Student: The target is a STAS domain-containing protein from Pseudonocardiaceae: MTLYTKVEMDDDEATVTLTGYAGQEAVLTLDQLISAVALLPVRRLVFDLERLTALPSAGIRSLLMAHQTAGPGLRIEITGARGAVAETIQLSGFSGVSAPPIALVA

The starting nanobody, numbered sequentially, is: QVQLVESGGGLVQAGGSLRLSCAASGFTFGILAAAWYRQAPGKEREWVAAILFEYDVTRYADSVKGRFTISRDNAKNTVYLQMNSLKPEDTAVYYCNVGLAISLYDFRQYWGQGTQVTVSA

A model of the two together, with the target as the first chain:
Amino acid sequence: MTLYTKVEMDDDEATVTLTGYAGQEAVLTLDQLISAVALLPVRRLVFDLERLTALPSAGIRSLLMAHQTAGPGLRIEITGARGAVAETIQLSGFSGVSAPPIALVA
Amino acid sequence: QVQLVESGGGLVQAGGSLRLSCAASGFTFGILAAAWYRQAPGKEREWVAAILFEYDVTRYADSVKGRFTISRDNAKNTVYLQMNSLKPEDTAVYYCNVGLAISLYDFRQYWGQGTQVTVSA
């Protein structure tokens, strides 16, 4: 199984879609992607995890850290997480963080 | 140590062209993304163009669409802004902002010091 990533921009919003199954080898690629997209001139950046079946906890922590630490004028959202990915987000204890809501799909 | 070197600014008549360069020097594993901003006297800094290197995604502010082109040269760790059909309202200090991989696990943003572009009527 392979991780597929897609970046789309519309006006001042960017959407990064993560699809498939990622092993540990994809975590570095994800970290690079997060760092790159954070430079985009958008007010809203959405990581759509609806089609993501697995991601190592290190990768999930990278996404949650980006969500929590977005700079002024940028909102980073994480949506669509399911199954094991959603469980890992919940176990990470981010539910009480002062940041845009994370939308989970059980 | 990583440094950004901006070049290519100057004085040009309306209708002319300039190409700005922003080169990352020092030890780096490459540019992940870049943007150009500009600031005219008495105005707030505004975004002009952006590029993601791996995905070839480019975007432009409406005021420069069709006239400006952002591009890259990965071998030289350089990002460019080609500015055509320049207008007096393009007069500003132009800044590059780049995201660099300075190691396998260390990714940082850097700003250039700016280069002046002056477009005379």

Tutor: Every structure and every change in binding here is a prediction, not a measurement.

Student: Any binding benefit from Y55H with R59N?

Tutor: Yes, a predicted benefit, so this variant becomes the template. In CDR2, H55 keeps the tyrosine's hydrogen bond to target T5 and its contact with V7, trading target L33 for K6. N59 still rests on target M9 but lacks the arginine's hydrogen bond to the D11 backbone. Binder V57 also gains contact with V7. Shorter side chains may sit more snugly against this strand, though neither substitution can take the credit alone.

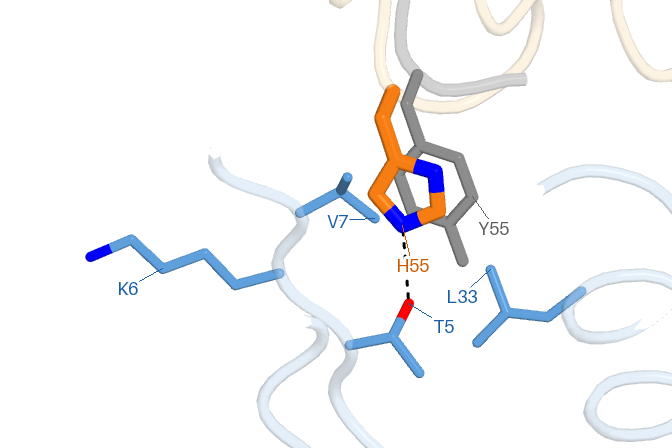
Y55H beside target T5, K6, V7 and L33, with the old side chain gray, the new one orange and target residues blue. Only one of the repeated predictions is pictured each time, with dashes for its possible hydrogen bonds; a bond that most other predictions lack is treated as absent in the text.

Student: How do A33T, L52I and L104R alter the interaction?

Tutor: It is predicted to be greatly diminished, with no reliable binding arrangement. In the template, CDR1's A33 meets target A36 and L39, CDR2's L52 lies among V7, A36, V37 and L40, and CDR3's L104 touches L28. These partners are all nonpolar, so a hydroxyl, a shifted branch or a charge could each fit poorly.

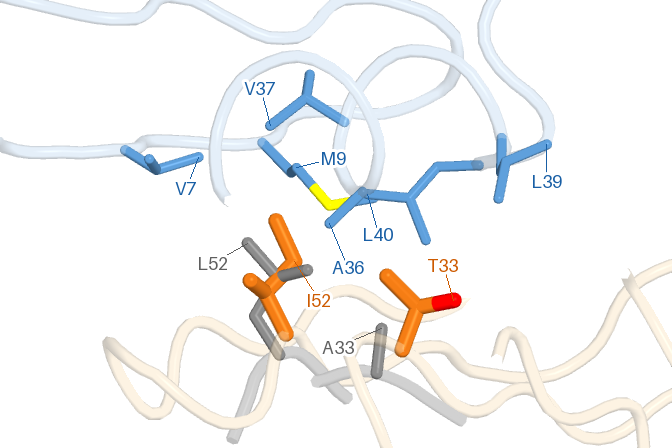
L52I and A33T with target V7, M9, A36, V37, L39 and L40.

Student: Is the interaction likely to be reinforced by H55Y and F107Y?

Tutor: No, likely left as is, and the template stays. Y55 again hydrogen-bonds to target T5 and touches target L33 in place of K6. In CDR3, Y107 covers target D31, Q32 and S35, as phenylalanine does. Both rings seem to preserve the existing roles.

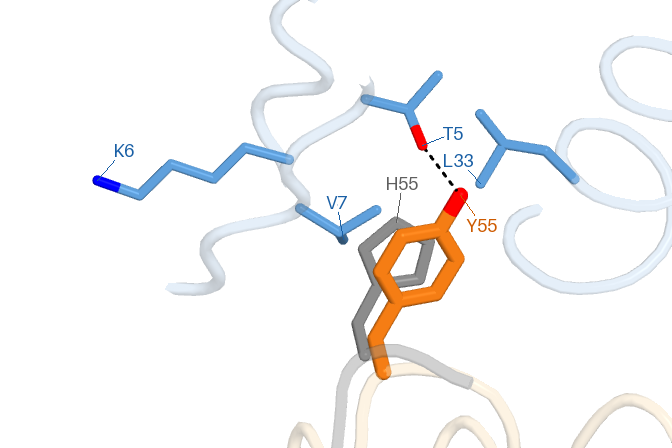
H55Y with target T5, K6, V7 and L33.

Student: Do V57I and L104F offer any benefit?

Tutor: None. The pair is a predicted liability. I57 still meets target V7 and M9, and F104 still meets target L28. The extra bulk finds no new partners, and the contacts don't explain the decline.

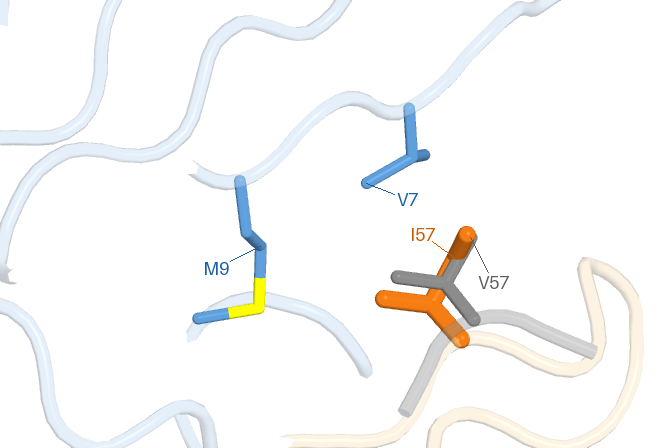
V57I with target V7 and M9.

Student: What do H55L and L104M do to the interaction?

Tutor: They sharply diminish it in the prediction. M104 keeps contact with target L28, but L55 cannot hydrogen-bond to target T5 and only grazes that region. Binder V57 also loses V7 and M9, and binder A50 loses P41. I infer that a ring able to hydrogen-bond at 55 helps seat CDR2.

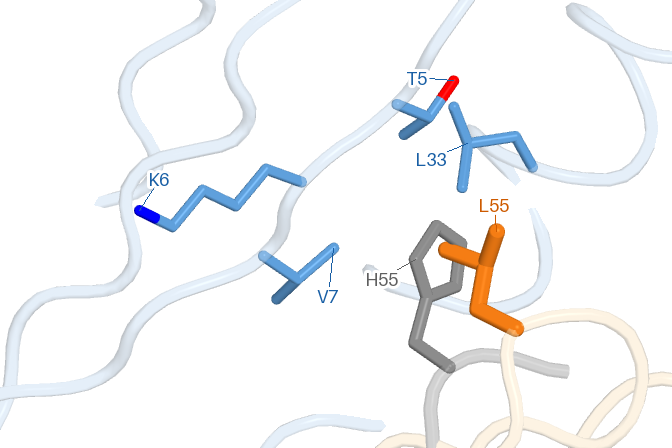
H55L with target T5, K6, V7 and L33.

Student: Are V57G and V98W likely to reinforce it?

Tutor: No, likely badly undermined, and no convincing complex emerges. Glycine removes the side chain that lies on target V7 and M9, and may loosen CDR2. V98, at the base of CDR3, only brushes target L39, and tryptophan may be too large there.

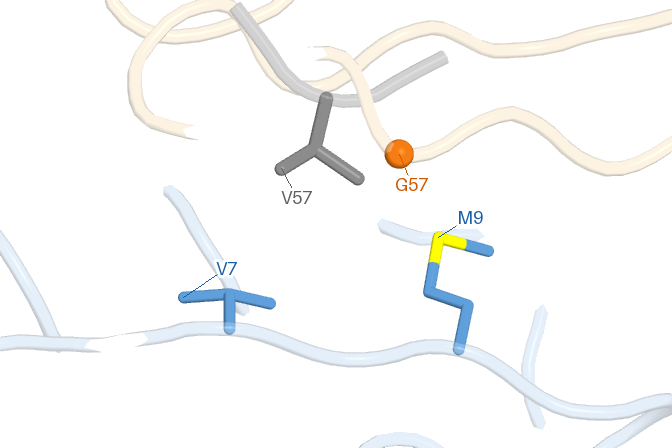
V57G with target V7 and M9.

Student: Any gain from A33L, L104V and Y105E?

Tutor: None. They are a severe predicted liability, leaving the binder's placement uncertain. Leucine may crowd the spot where binder A33 meets target A36 and L39. Meanwhile, both CDR3 residues that cover target L28 change, one shrinking and the other becoming charged.

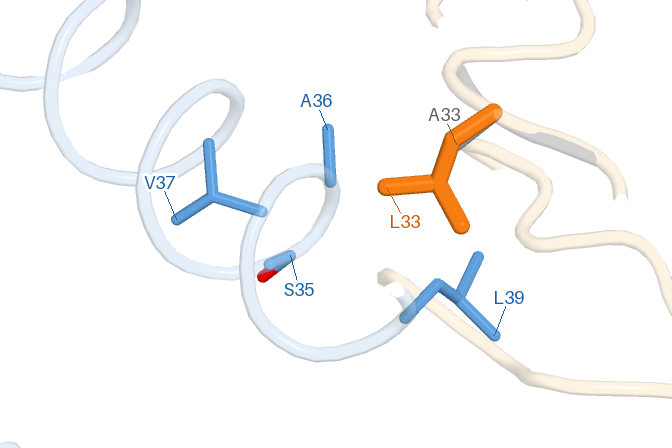
A33L, with the variant overlaid on the template's pose, near target S35, A36, V37 and L39.

Student: How is the interaction altered by L52D and N59L?

Tutor: It is computed to be much diminished, without a trustworthy pose. Aspartate would put a charge among target V7, A36, V37 and L40, where shedding its water is costly. That is my main suspect, although position 59, beside target M9, also loses its polar amide.

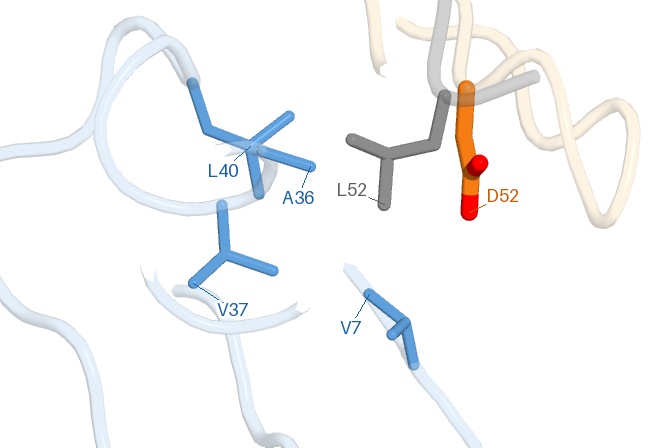
L52D, with the variant overlaid on the template's pose, near target V7, A36, V37 and L40.

Student: Would V57N and Q109M reinforce the interaction?

Tutor: No, they likely undermine it severely, and again no clear pose results. Asparagine brings a polar group to the nonpolar contact with target V7 and M9. Methionine looks chemically compatible with target L39, which CDR3's Q109 touches, but its own effect can't be separated.

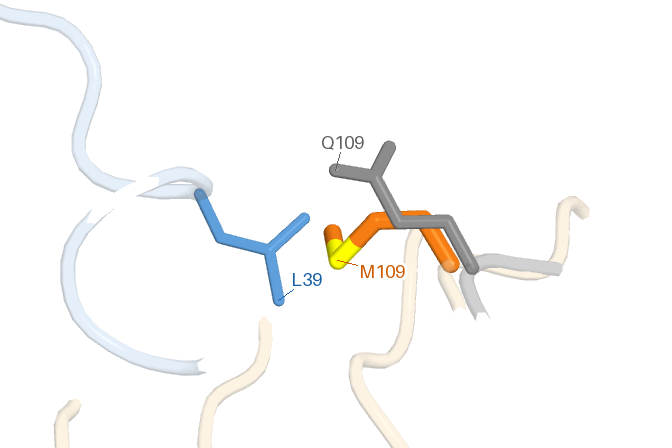
Q109M, with the variant overlaid on the template's pose, near target L39.

Student: Is there a benefit from A33I and A101L?

Tutor: Yes, a predicted benefit, and this is the new template. I33 keeps target A36 and L39 and extends to L40. In CDR3, L101 settles against target Q32, which alanine hardly reaches. Binder F107 gains L39, while binder L52 loses A36 and binder D62 comes near the like-charged target D11. Fuller packing along the target helix probably outweighs those costs.

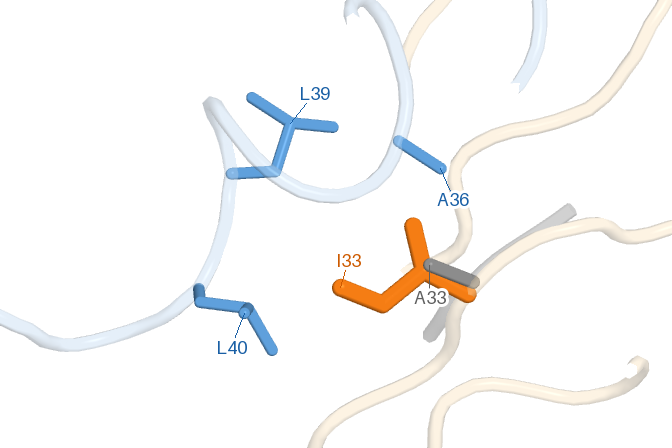
A33I with target A36, L39 and L40.

Student: How do I33L and L101Y change the interaction?

Tutor: It is greatly diminished in the model, and the binder sits differently. Binder L33 keeps only target A36, losing L39 and L40, while Y101 leaves target Q32 and hydrogen-bonds to T5. Leucine's shape or tyrosine's bulk may disrupt the fit, and the new hydrogen bond doesn't compensate.

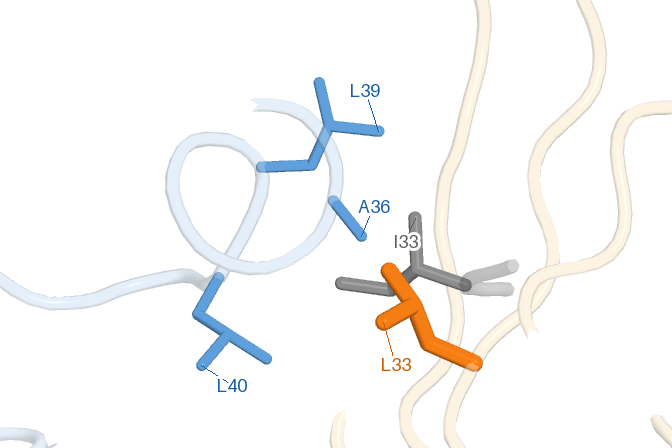
I33L with target A36, L39 and L40.

Student: Is reinforcement likely from L52I, N59S and Y105R?

Tutor: No, the interaction is likely much undermined. I52 keeps target V7 but loses V37. In this template N59 hydrogen-bonds to the backbone of target D11, whereas the shorter S59 retains only M9. R105 still touches target L28. The thinner CDR2 contacts plausibly contribute.

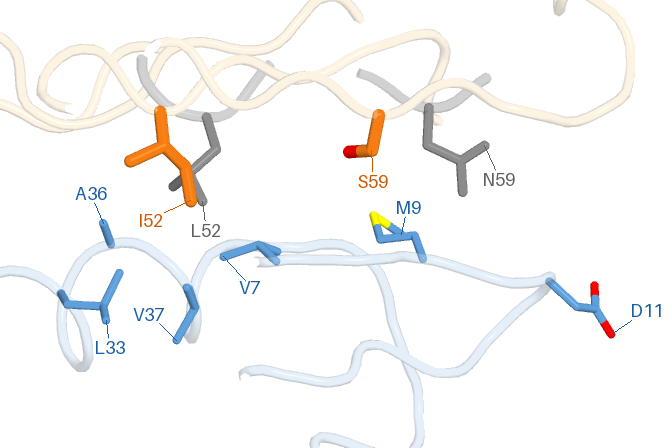
L52I and N59S with target V7, M9, D11, L33, A36 and V37.

Student: Any binding benefit from L101H and F107L?

Tutor: None, and the predicted liability is large. H101 gives up target Q32 and only skims D31 and S35. L107 keeps target S35 and L39 but loses A36. Binder L104 loses the backbone hydrogen bond it now makes to Q32, and Y105 leaves target L28. CDR3 seems to slip along the helix, and small shifts in CDR2's contacts don't make up for it.

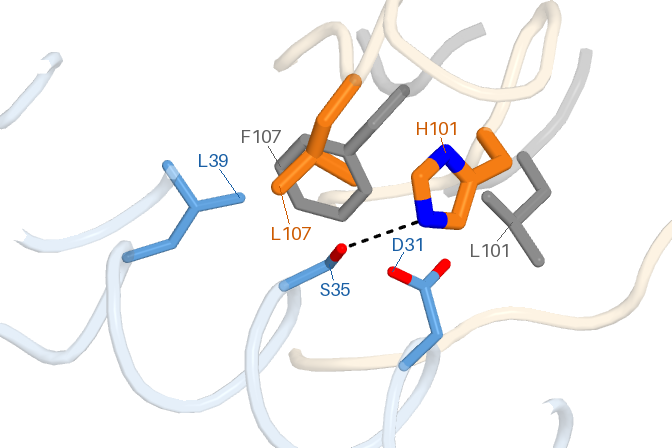
F107L and L101H, with the old binder overlaid on the new pose, near target D31, S35 and L39.

Student: What happens to the interaction with H55Y, N59R and F107Y?

Tutor: It is predicted to be drastically diminished, with no dependable pose. The substitutions affect contacts with target T5, M9, D11 and the helix around A36. Yet each residue is accommodated in an earlier design, so the contacts offer no clear explanation. Perhaps the fuller interface with I33 and L101 leaves less room for them together.

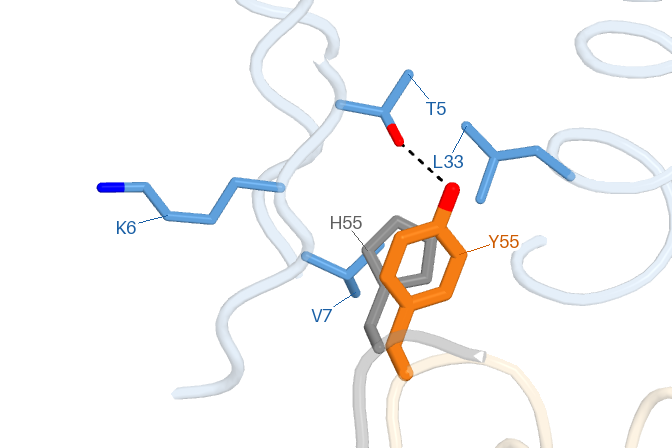
H55Y with target T5, K6, V7 and L33.

Student: Are I33V, Y105S and Q109E likely to reinforce it?

Tutor: Yes, likely reinforced, and this variant becomes the template. V33 reaches target A36, L39 and L40 just as isoleucine does, and E109 keeps L39. S105 scarcely touches target L28, and binder L104 loses it too, so covering L28 appears dispensable. The contacts don't reveal where the gain comes from.

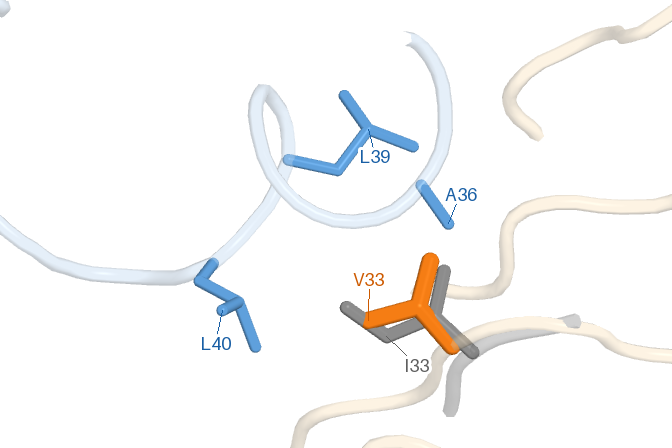
I33V with target A36, L39 and L40.

Student: Anything to gain from L32D and L101S?

Tutor: No, they are a predicted liability. CDR1's L32 lies against target Q32 and A36, whereas D32 merely grazes A36. S101 nearly lets go of Q32, although binder L104 regains target L28. Even a polar residue like Q32 has a carbon stem, and the leucines probably cover it better than short polar side chains.

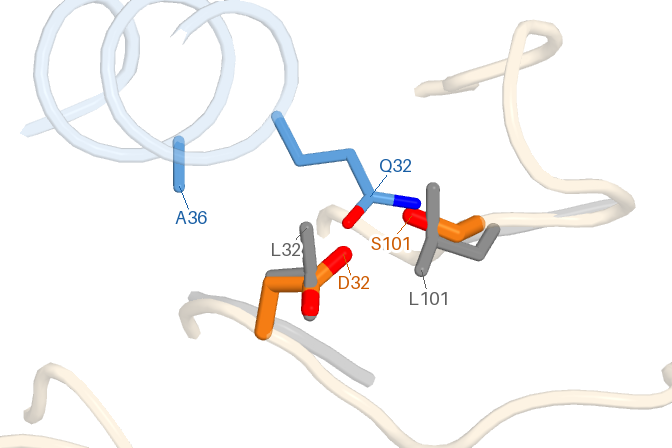
L32D and L101S with target Q32 and A36.

Student: How do L32F, L104I and F107W alter the interaction?

Tutor: It is expected to be greatly diminished, and no credible pose is found. Larger rings at 32 and 107 could crowd the target helix from Q32 to L39, and isoleucine might disturb the backbone hydrogen bond from 104 to Q32. I can't single out one cause.

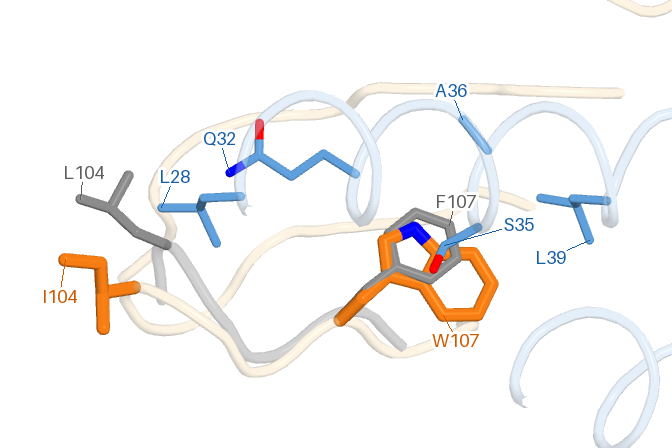
F107W and L104I with target L28, Q32, S35, A36 and L39.

Student: Which design is best overall?

Tutor: The template carrying A33V, Y55H, R59N, A101L, Y105S and Q109E. It is predicted to bind far better than the start, with a confidently modelled interface: QVQLVESGGGLVQAGGSLRLSCAASGFTFGILVAAWYRQAPGKEREWVAAILFEHDVTNYADSVKGRFTISRDNAKNTVYLQMNSLKPEDTAVYYCNVGLLISLSDFREYWGQGTQVTVSA

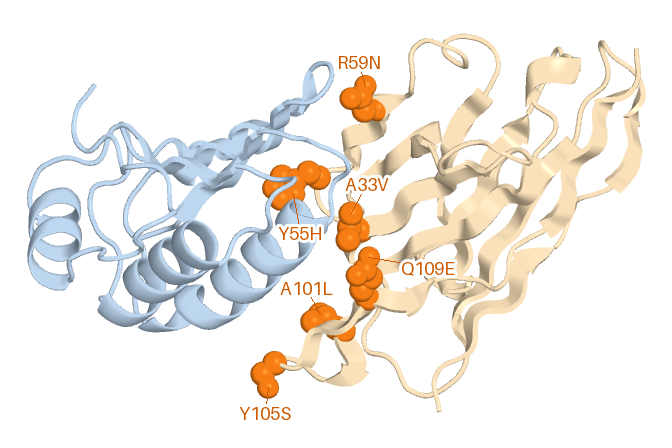
The final complex, with the target pale blue, the binder pale orange and side chains that differ from the start as orange spheres.

Student: So what does this target want from a binder?

Tutor: The predictions favor closely fitted, mostly nonpolar packing on its helix and neighboring strand. Along the helix, from Q32 to L40, they favor leucine at binder 32 and 101, valine or isoleucine at 33, and phenylalanine at 107. L104 adds a backbone hydrogen bond to Q32, and E109 rests on L39.

Binder L52 bridges helix and strand through target V7, A36 and V37. Along the strand, the predictions favor a ring at 55 that hydrogen-bonds to T5, valine at 57 against V7 and M9, and asparagine at 59 reaching the D11 backbone. Framework residues W47 and A50 cover target P41.

They disfavor charged or polar side chains at 32, 52 and 57, glycine at 57, leucine at 33 or 55, isoleucine at 52, and extra bulk at 32, 98 or 107. These substitutions all come in combinations, so each warning is an inference.